The chemical problem at this site on the flagellar export chaperone FlgN, from Alteromonadaceae, is a mixed surface. Its helices present leucines and isoleucines, which favor burial, beside acidic and basic side chains that are costly to remove from water without a polar partner. The binder here is a nanobody, numbered sequentially along its chain, as is the target.

Target sequence: MSDMRDALNQQQQQLKQLSLVLENELALISARNADALMKLLEDKESLLNDIAEQDRLIARLYPAQEDKHAFEDDIQLIDKLLEECRYRTDINQKAVEQGQLRLAHLRNMIVESRAKESMTYDKTGQTHSGNKGKGISA

Starting nanobody: DVQLQASGGGSVQAGGSLRLSCVASQNISDFRFLGWYRQVPGSQRERVALIFPGVTNYAGSVEGRFTISRDNAKNSIYLQMNNLKPEDSAVYYCRAADLREYWGQGTQVTVSS

Folding the sequences together gives this model.
């Protein structure tokens, strides 16, 4: 009883932590902070591995329990916590897709601009010869 | 991108039996929750049976009459329904859930008195 409830409580805590990681993930996606996002994704992967190990522990402990109905509420809380994680995961996936669409659009605009510059810029690459160009900025 | 295909529904007289099947397009061992739910028109979908790692759980109204099982090699979830009652009539949906949640299209069970 005690070991089984402790194992379920641990998974509840892991899922609460996963929900916080997913919330932070959205903030980093929105801020386009690639370095921080990569570090967070490493933490997320580690947490998911810990959750999978907890699943195996729960599966080992449950068959020996005398009152198997005693854990119904604990398991329902895990399902509810997973629902929150699913919601946040869906939002994060949509945010990534929006960013990818914007990046692709920007890349097309840059390619078209570079093609036009190449056709007028051939060889002369001049910022001084009667072109308002543009000053080159860096 | 997981597809769940539910089948095995039909019409049966009270006291009869049916076996529902749900075949997944991908490995069901990846899901923390596998289950069967049912819904009558105008009501919320209600839990009938679920599998969680090492655990099976049943709604009180079906306990002792229904048995959920899984076959990982066939990527399948089953619901054996015995001693069926008219109040068991519903559309039955299978579910596979973890960080993604998938539902089958439903299979109708009709129990006549």
């Amino acid at each position: 009883m005690s070991d089984m409830r402790d194992a379920l409580n641990q998974q509840q805590q892991q899922l609460k932590q996963l929900s916080l990681v997913l919330e932070n993930e959205l903030a980093l996606i929105s801020a386009r902070n690639a370095d921080a996002l990569m570090k967070l994704l490493e933490d997320k992967e580690s947490l998911l591995n810990d959750i999978a190990e907890q699943d195996r522990l729960i599966a080992r402990l449950y068959p020996a329990q005398e009152d198997k109905h005693a854990f119904e509420d604990d398991i329902q809380l895990i399902d509810k916590l997973l629902e929150e994680c699913r919601y946040r995961t869906d939002i994060n996936q949509k945010a990534v897709e929006q960013g990818q669409l914007r990046l692709a659009h920007l890349r097309n605009m840059i390619v078209e601009s570079r093609a036009k510059e190449s056709m007028t810029y051939d060889k002369t690459g001049q910022t001084h010869s009667g072109n308002k160009g543009k000053g080159i900025s860096a | 991108d997981v597809q769940l295909q539910a089948s095995g529904g039909g019409s049966v007289q009270a006291g009869g039996s049916l076996r529902l099947s749900c075949v997944a397009s991908q490995n069901i061992s990846d899901f923390r929750f596998l289950g069967w739910y049912r819904q009558v028109p105008g009501s919320q979908r209600e839990r009938v049976a679920l599998i969680f790692p090492g655990v099976t759980n049943y709604a009180g109204s079906v306990e002792g009459r229904f048995t959920i099982s899984r076959d990982n090699a066939k990527n399948s979830i089953y619901l054996q329904m015995n001693n069926l009652k008219p109040e068991d009539s519903a559309v039955y949906y299978c579910r596979a859930a973890d960080l993604r949640e998938y539902w089958g299209q439903g299979t109708q069970v009709t129990v006549s008195s």

All effects on binding described here come from structure prediction, as do the structures, and none from experiment.

In the starting model, the nanobody's F33 in CDR1 and F52 in CDR2 rest against helical side chains of the target. Its R32, R47, R95 and E101 form salt bridges with target D55, E72, D79 and R86, respectively. Each step mutates the running best, initially this design.

## Step 1: R32K

R32K is predicted to weaken binding greatly. The CDR1 arginine lies against target D55 and forms a salt bridge with it, whereas the lysine variant cannot be placed reliably on the target. Lysine keeps the charge, so the reach and multiple hydrogen-bond donors of the guanidinium group probably matter.

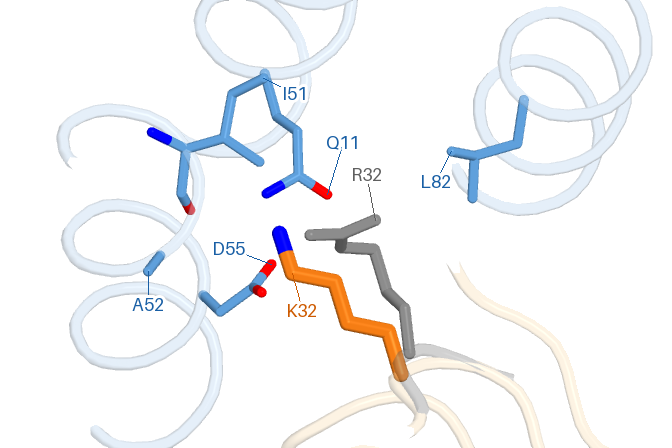
R32K overlaid on the earlier pose near target Q11 and D55, with the old side chain gray, the new one orange and target residues blue. In every panel, a dashed line is a polar contact in that particular model; the text counts only contacts that most of the models share.

## Step 2: V55I/N57Y/R100S

V55I/N57Y/R100S gives a much poorer predicted binder. In CDR2, V55 touches target Y62 and I75 and N57 hydrogen-bonds to target E72; in CDR3, R100 hydrogen-bonds to target Q93. The variant has no dependable binding mode, and the added bulk cannot be separated from the lost arginine.

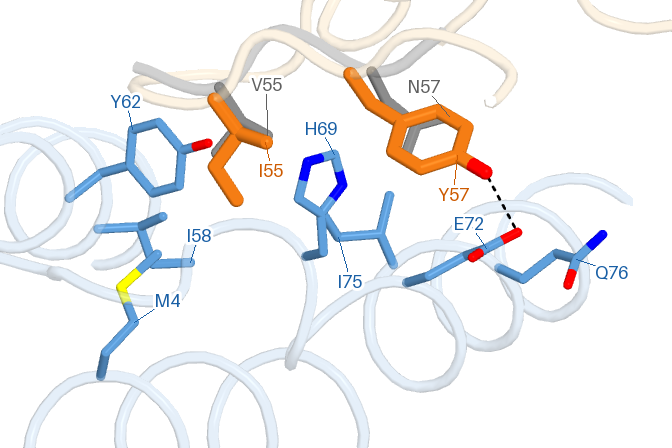
V55I and N57Y near target Y62, E72 and I75.

## Step 3: N57Q

N57Q is computed to be highly favorable and becomes the running best. Glutamine still lies against target E72 but loses the hydrogen bond that asparagine makes. That bond is evidently dispensable, although the contacts do not explain so large a gain.

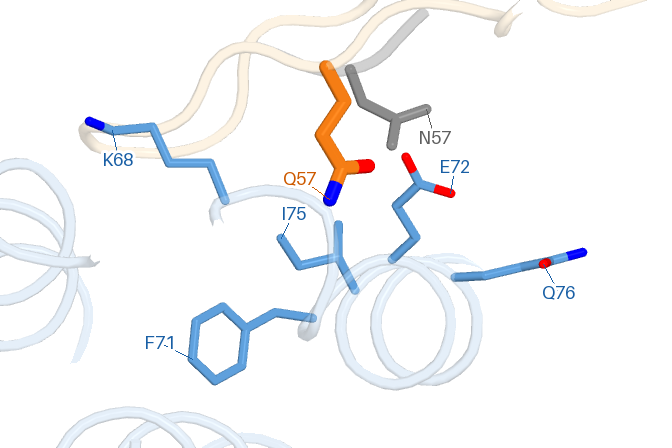
N57Q near target K68, E72 and I75.

## Step 4: F33M

With F33M, the nanobody is far less likely to bind, by the model. The phenyl ring covers target I75, I78, D79 and L82, and methionine leaves the pose uncertain. A flexible chain, though hydrophobic, may be unable to replace a broad, rigid face on this patch.

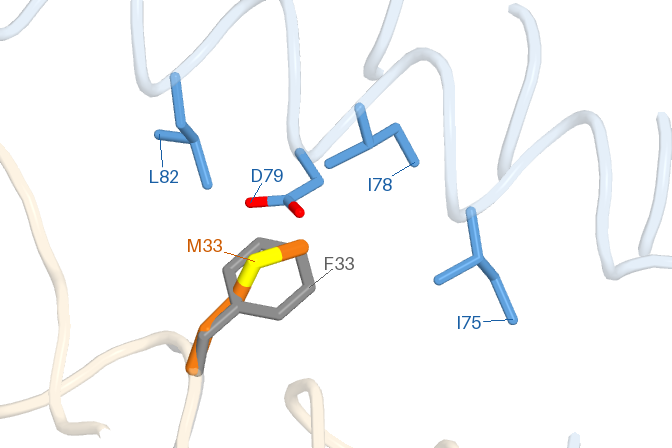
F33M beside target I75, I78, D79 and L82.

## Step 5: P53A

P53A is predicted to be strongly deleterious. The CDR2 proline rests on target D55. Alanine keeps that contact, adds target I58 and makes a backbone hydrogen bond with target A59, while the nanobody's T56 gains a hydrogen bond to target Y62. These additions do not account for the result; losing proline's restraint on the loop might.

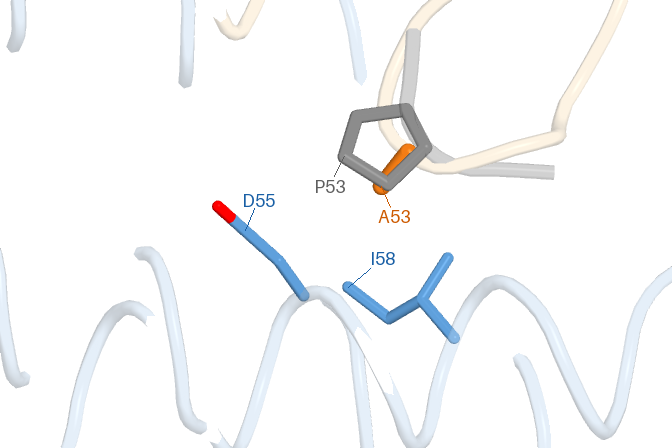
P53A beside target D55 and I58.

## Step 6: F33H/T56Y/D98Y

F33H/T56Y/D98Y is computed to be very unfavorable. It puts a smaller, polar ring on the target patch around I78, and tyrosines at CDR2 and CDR3 positions whose backbones hydrogen-bond to target Y62 and R86, respectively. No convincing complex emerges. The histidine is a plausible cause, but it is not tested alone.

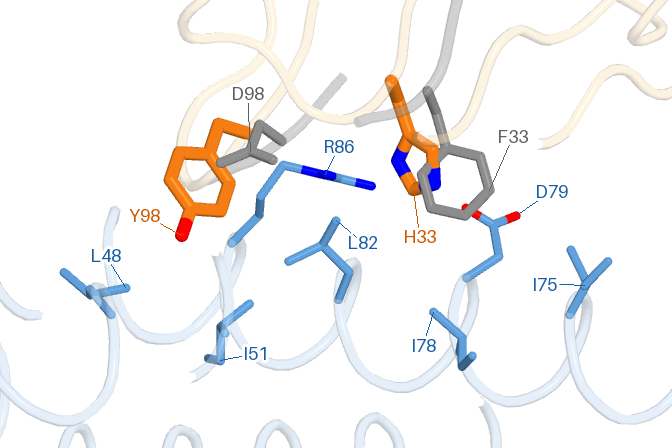
F33H and D98Y near target I75, I78, L82 and R86.

## Step 7: D98G

D98G is predicted to weaken binding. The backbone hydrogen bond to target R86 survives, the nanobody shifts, and its R32 gains a hydrogen bond to target Q11. Glycine may loosen CDR3 or forfeit a general attraction to R86, though the contacts establish neither.

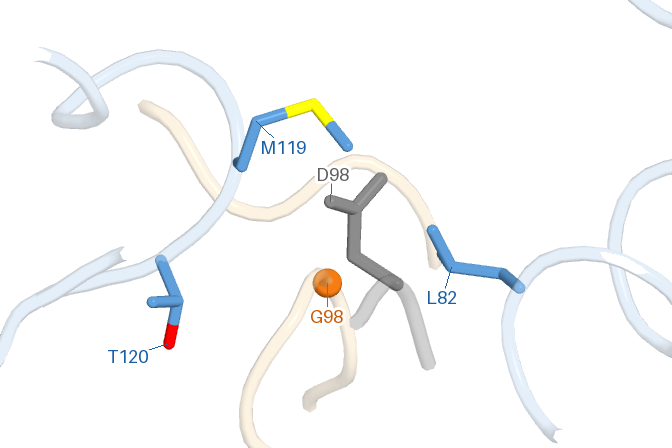
D98G near target L82, M119 and T120.

## Step 8: P53A/D98G/L99F

P53A/D98G/L99F is a better predicted binder, and all three mutations enter the running best. In CDR3, L99 only grazes the target, whereas F99 settles against target L15, L18, L48, I51 and L82. G98 keeps the backbone bond to target R86.

The pose shifts, and A53 meets target I58, A59 and Y62, where proline meets D55. The nanobody's F52 exchanges target I78 for Y62, and its V55 exchanges target I75 for P63 and K68.

Since P53A and D98G are each unfavorable alone, the larger ring filling an aliphatic hollow is an attractive explanation. L99F is never isolated, however, and the smaller residues may help accommodate it.

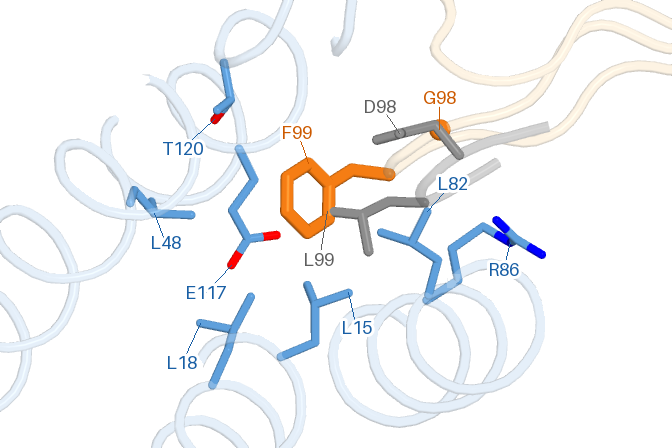
L99F and D98G near target L15, L18, L48, L82 and R86.

## Step 9: D30S

D30S is predicted to be neutral, and the running best retains aspartate. Neither residue at this CDR1 position holds a steady contact with the target, which fits the small consequence of removing the charge.

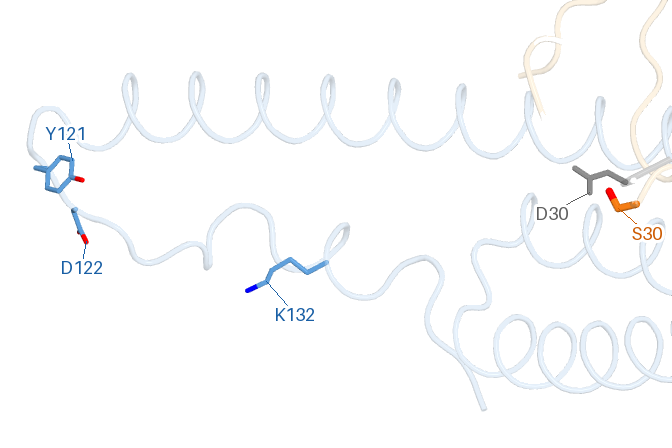
D30S near target Y121, D122 and K132.

## Step 10: D30F

D30F makes a far poorer predicted binder. Unlike aspartate, the ring engages target Y121 and D122, outside the main helical site, and the nanobody's F52 adds target L8 and I78. The new contacts offer no clear reason for the loss, and show that touching more of the target need not help.

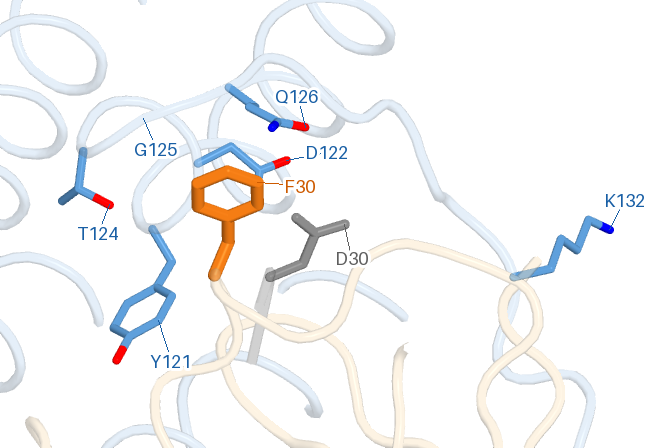
D30F beside target Y121 and D122.

## Step 11: F31Y/F52W/V55I

By the model, F31Y/F52W/V55I is much less likely to bind. F31 in CDR1 has no lasting target contact, but F52 sits against target I58, Y62 and I75, and V55 against target Y62, P63 and K68. The variant's placement is unreliable. Enlarging both CDR2 residues may crowd Y62, although no single mutation can be blamed.

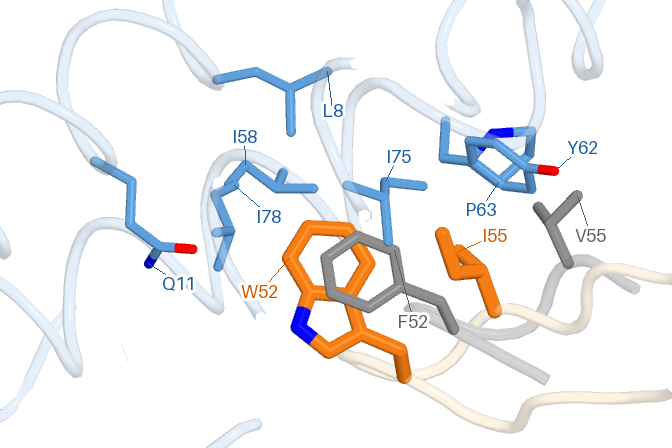
F52W and V55I near target I58, Y62, P63 and I75.

## Step 12: Q57R/F99R/E101D

Q57R/F99R/E101D is predicted to be severely deleterious. In the running best, Q57 hydrogen-bonds to target Y62 and touches E72, F99 occupies the leucine-rich hollow, and E101 in CDR3 pairs with target R86. The model finds no secure pose for the variant. Burying arginine among leucines should be costly, but the other two changes may contribute.

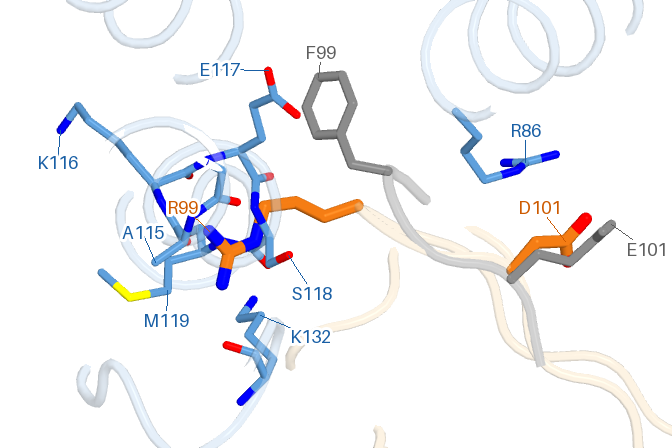
F99R and E101D overlaid on the earlier pose near target R86, R114 and E117.

## Step 13: F31S/V55R/E101D

The computed effect of F31S/V55R/E101D is very unfavorable, and the binding mode is unresolved. Arginine replaces a compact valine beside target K68, risking repulsion, and aspartate shortens the reach toward target R86. Serine removes a ring that has no steady target contact but could support CDR1. Any of these may be responsible.

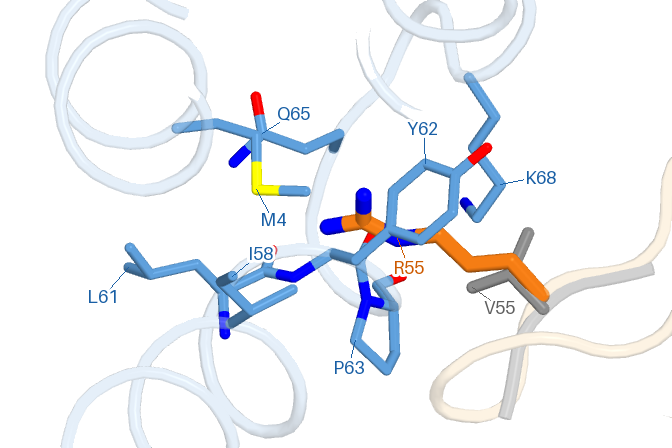
V55R overlaid on the earlier pose near target Y62, P63 and K68.

## Step 14: S29I/F33L/G98P

S29I/F33L/G98P is predicted to weaken binding sharply, leaving no trustworthy pose. S29 in CDR1 has no stable partner on the target. Leucine removes the aromatic face from target I75, I78, D79 and L82, while proline constrains the backbone that bonds to target R86. Their effects cannot be separated.

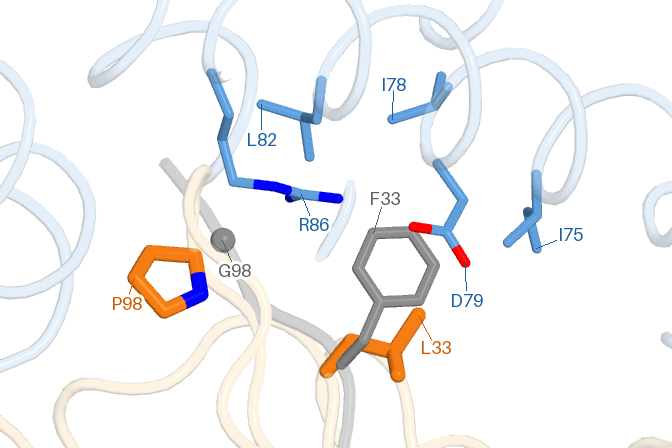
F33L and G98P overlaid on the earlier pose near target I75, I78, L82 and R86.

## Step 15: D30K

D30K leaves predicted binding essentially unchanged and is not carried forward. Lysine, like aspartate, makes no persistent target contact. Together with the serine and phenylalanine variants, this suggests that position 30 tolerates polar residues of any charge more readily than an aromatic ring.

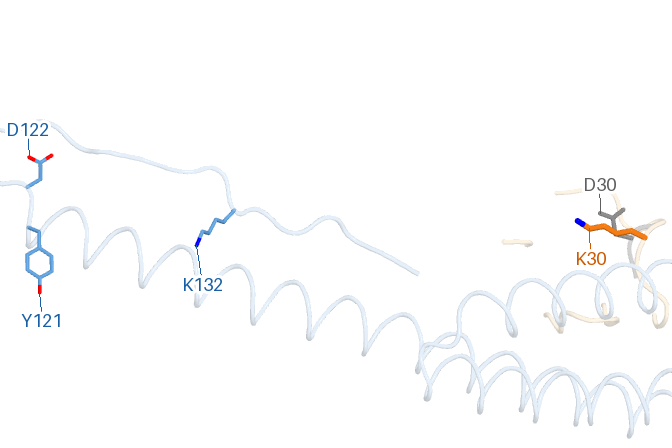
D30K near target Y121, D122 and K132.

## Step 16: S29V/D30F/F52N

S29V/D30F/F52N is a much poorer predicted binder, with no well-defined placement. Two CDR1 positions without steady target contacts become hydrophobic, and a small amide replaces the ring against target I58, Y62 and I75. D30F is already strongly unfavorable alone, so the cost of F52N remains unknown.

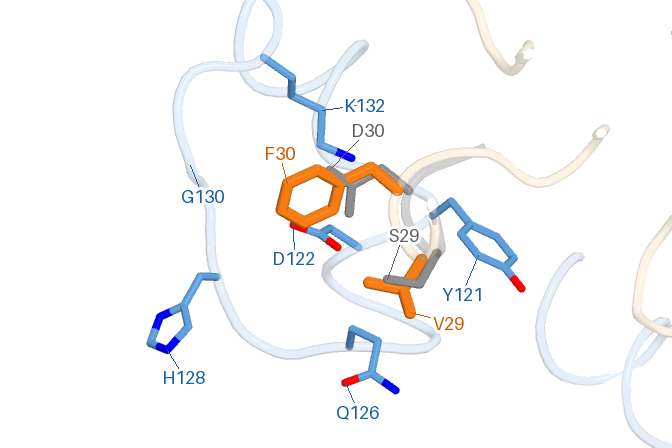
D30F and S29V overlaid on the earlier pose near target Y121, D122 and Q126.

## Step 17: F33R

F33R is computed to be highly unfavorable, and the model cannot settle on a complex. Arginine could in principle pair with target D79, but phenylalanine also covers target I75, I78 and L82. As with methionine, the result suggests that this patch needs the nonpolar ring.

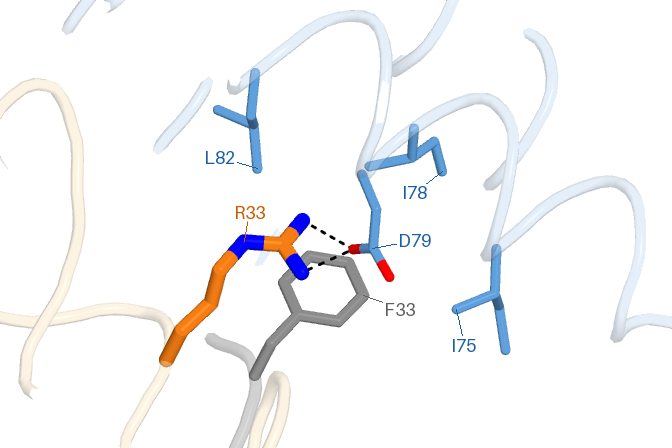
F33R beside target I75, I78, D79 and L82.

## Step 18: Q57L

Q57L is predicted to strengthen binding and becomes the running best. Leucine gives up glutamine's hydrogen bond to target Y62, keeps the contact with E72, and adds K68 and H69. The nanobody's F52 also reaches target L8. Charged side chains have nonpolar stems, and leucine probably gains by lying against these.

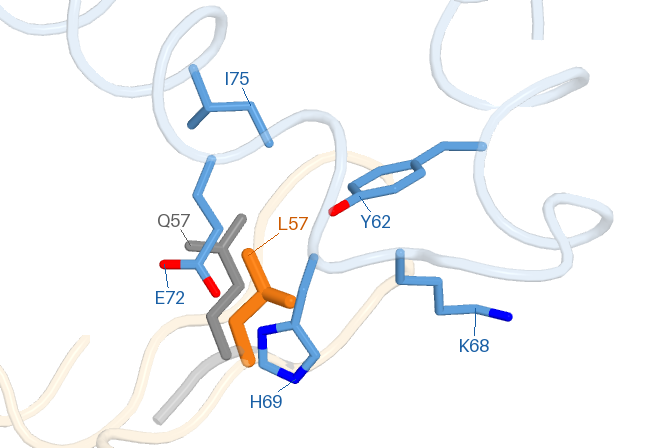
Q57L among target Y62, K68, H69 and E72.

## What the target asks of a binder

The best design overall carries P53A/N57L/D98G/L99F. It is a far better predicted binder than the start, with a confidently modelled interface.

Final nanobody: DVQLQASGGGSVQAGGSLRLSCVASQNISDFRFLGWYRQVPGSQRERVALIFAGVTLYAGSVEGRFTISRDNAKNSIYLQMNNLKPEDSAVYYCRAAGFREYWGQGTQVTVSS

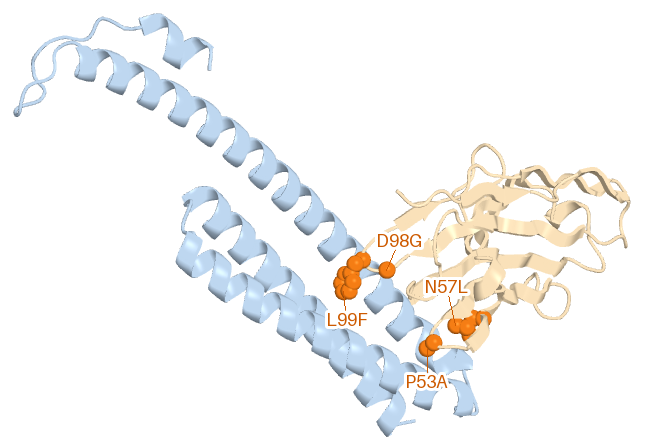
The final complex, with the target pale blue, the nanobody pale orange and side chains that differ from the start as orange spheres.

The predictions favor an interface built on three nanobody phenylalanines: F33 on target I75, I78, D79 and L82; F52 on target L8, I58, Y62 and I75; and F99 among target L15, L18, L48, I51 and L82. Only F33 is supported by single substitutions. In CDR2, compact A53 and V55 flank target Y62, and position 57 does best with leucine along target K68, H69 and E72. A53 and G98 are favored only together with F99.

Around this core, the predictions favor arginine specifically at nanobody position 32, facing target D55 and Q11. The best design also retains the salt bridges from R47, R95 and E101 to target E72, D79 and R86, and the backbone bond from G98 to R86, though their individual worth is untested. Position 30 accepts aspartate, serine or lysine.

The predictions argue against replacing the ring at position 33, putting lysine at 32 or adding phenylalanine at 30. Less certainly, they disfavor extra bulk at 52 and 55, charge at 99 and a shorter acid at 101.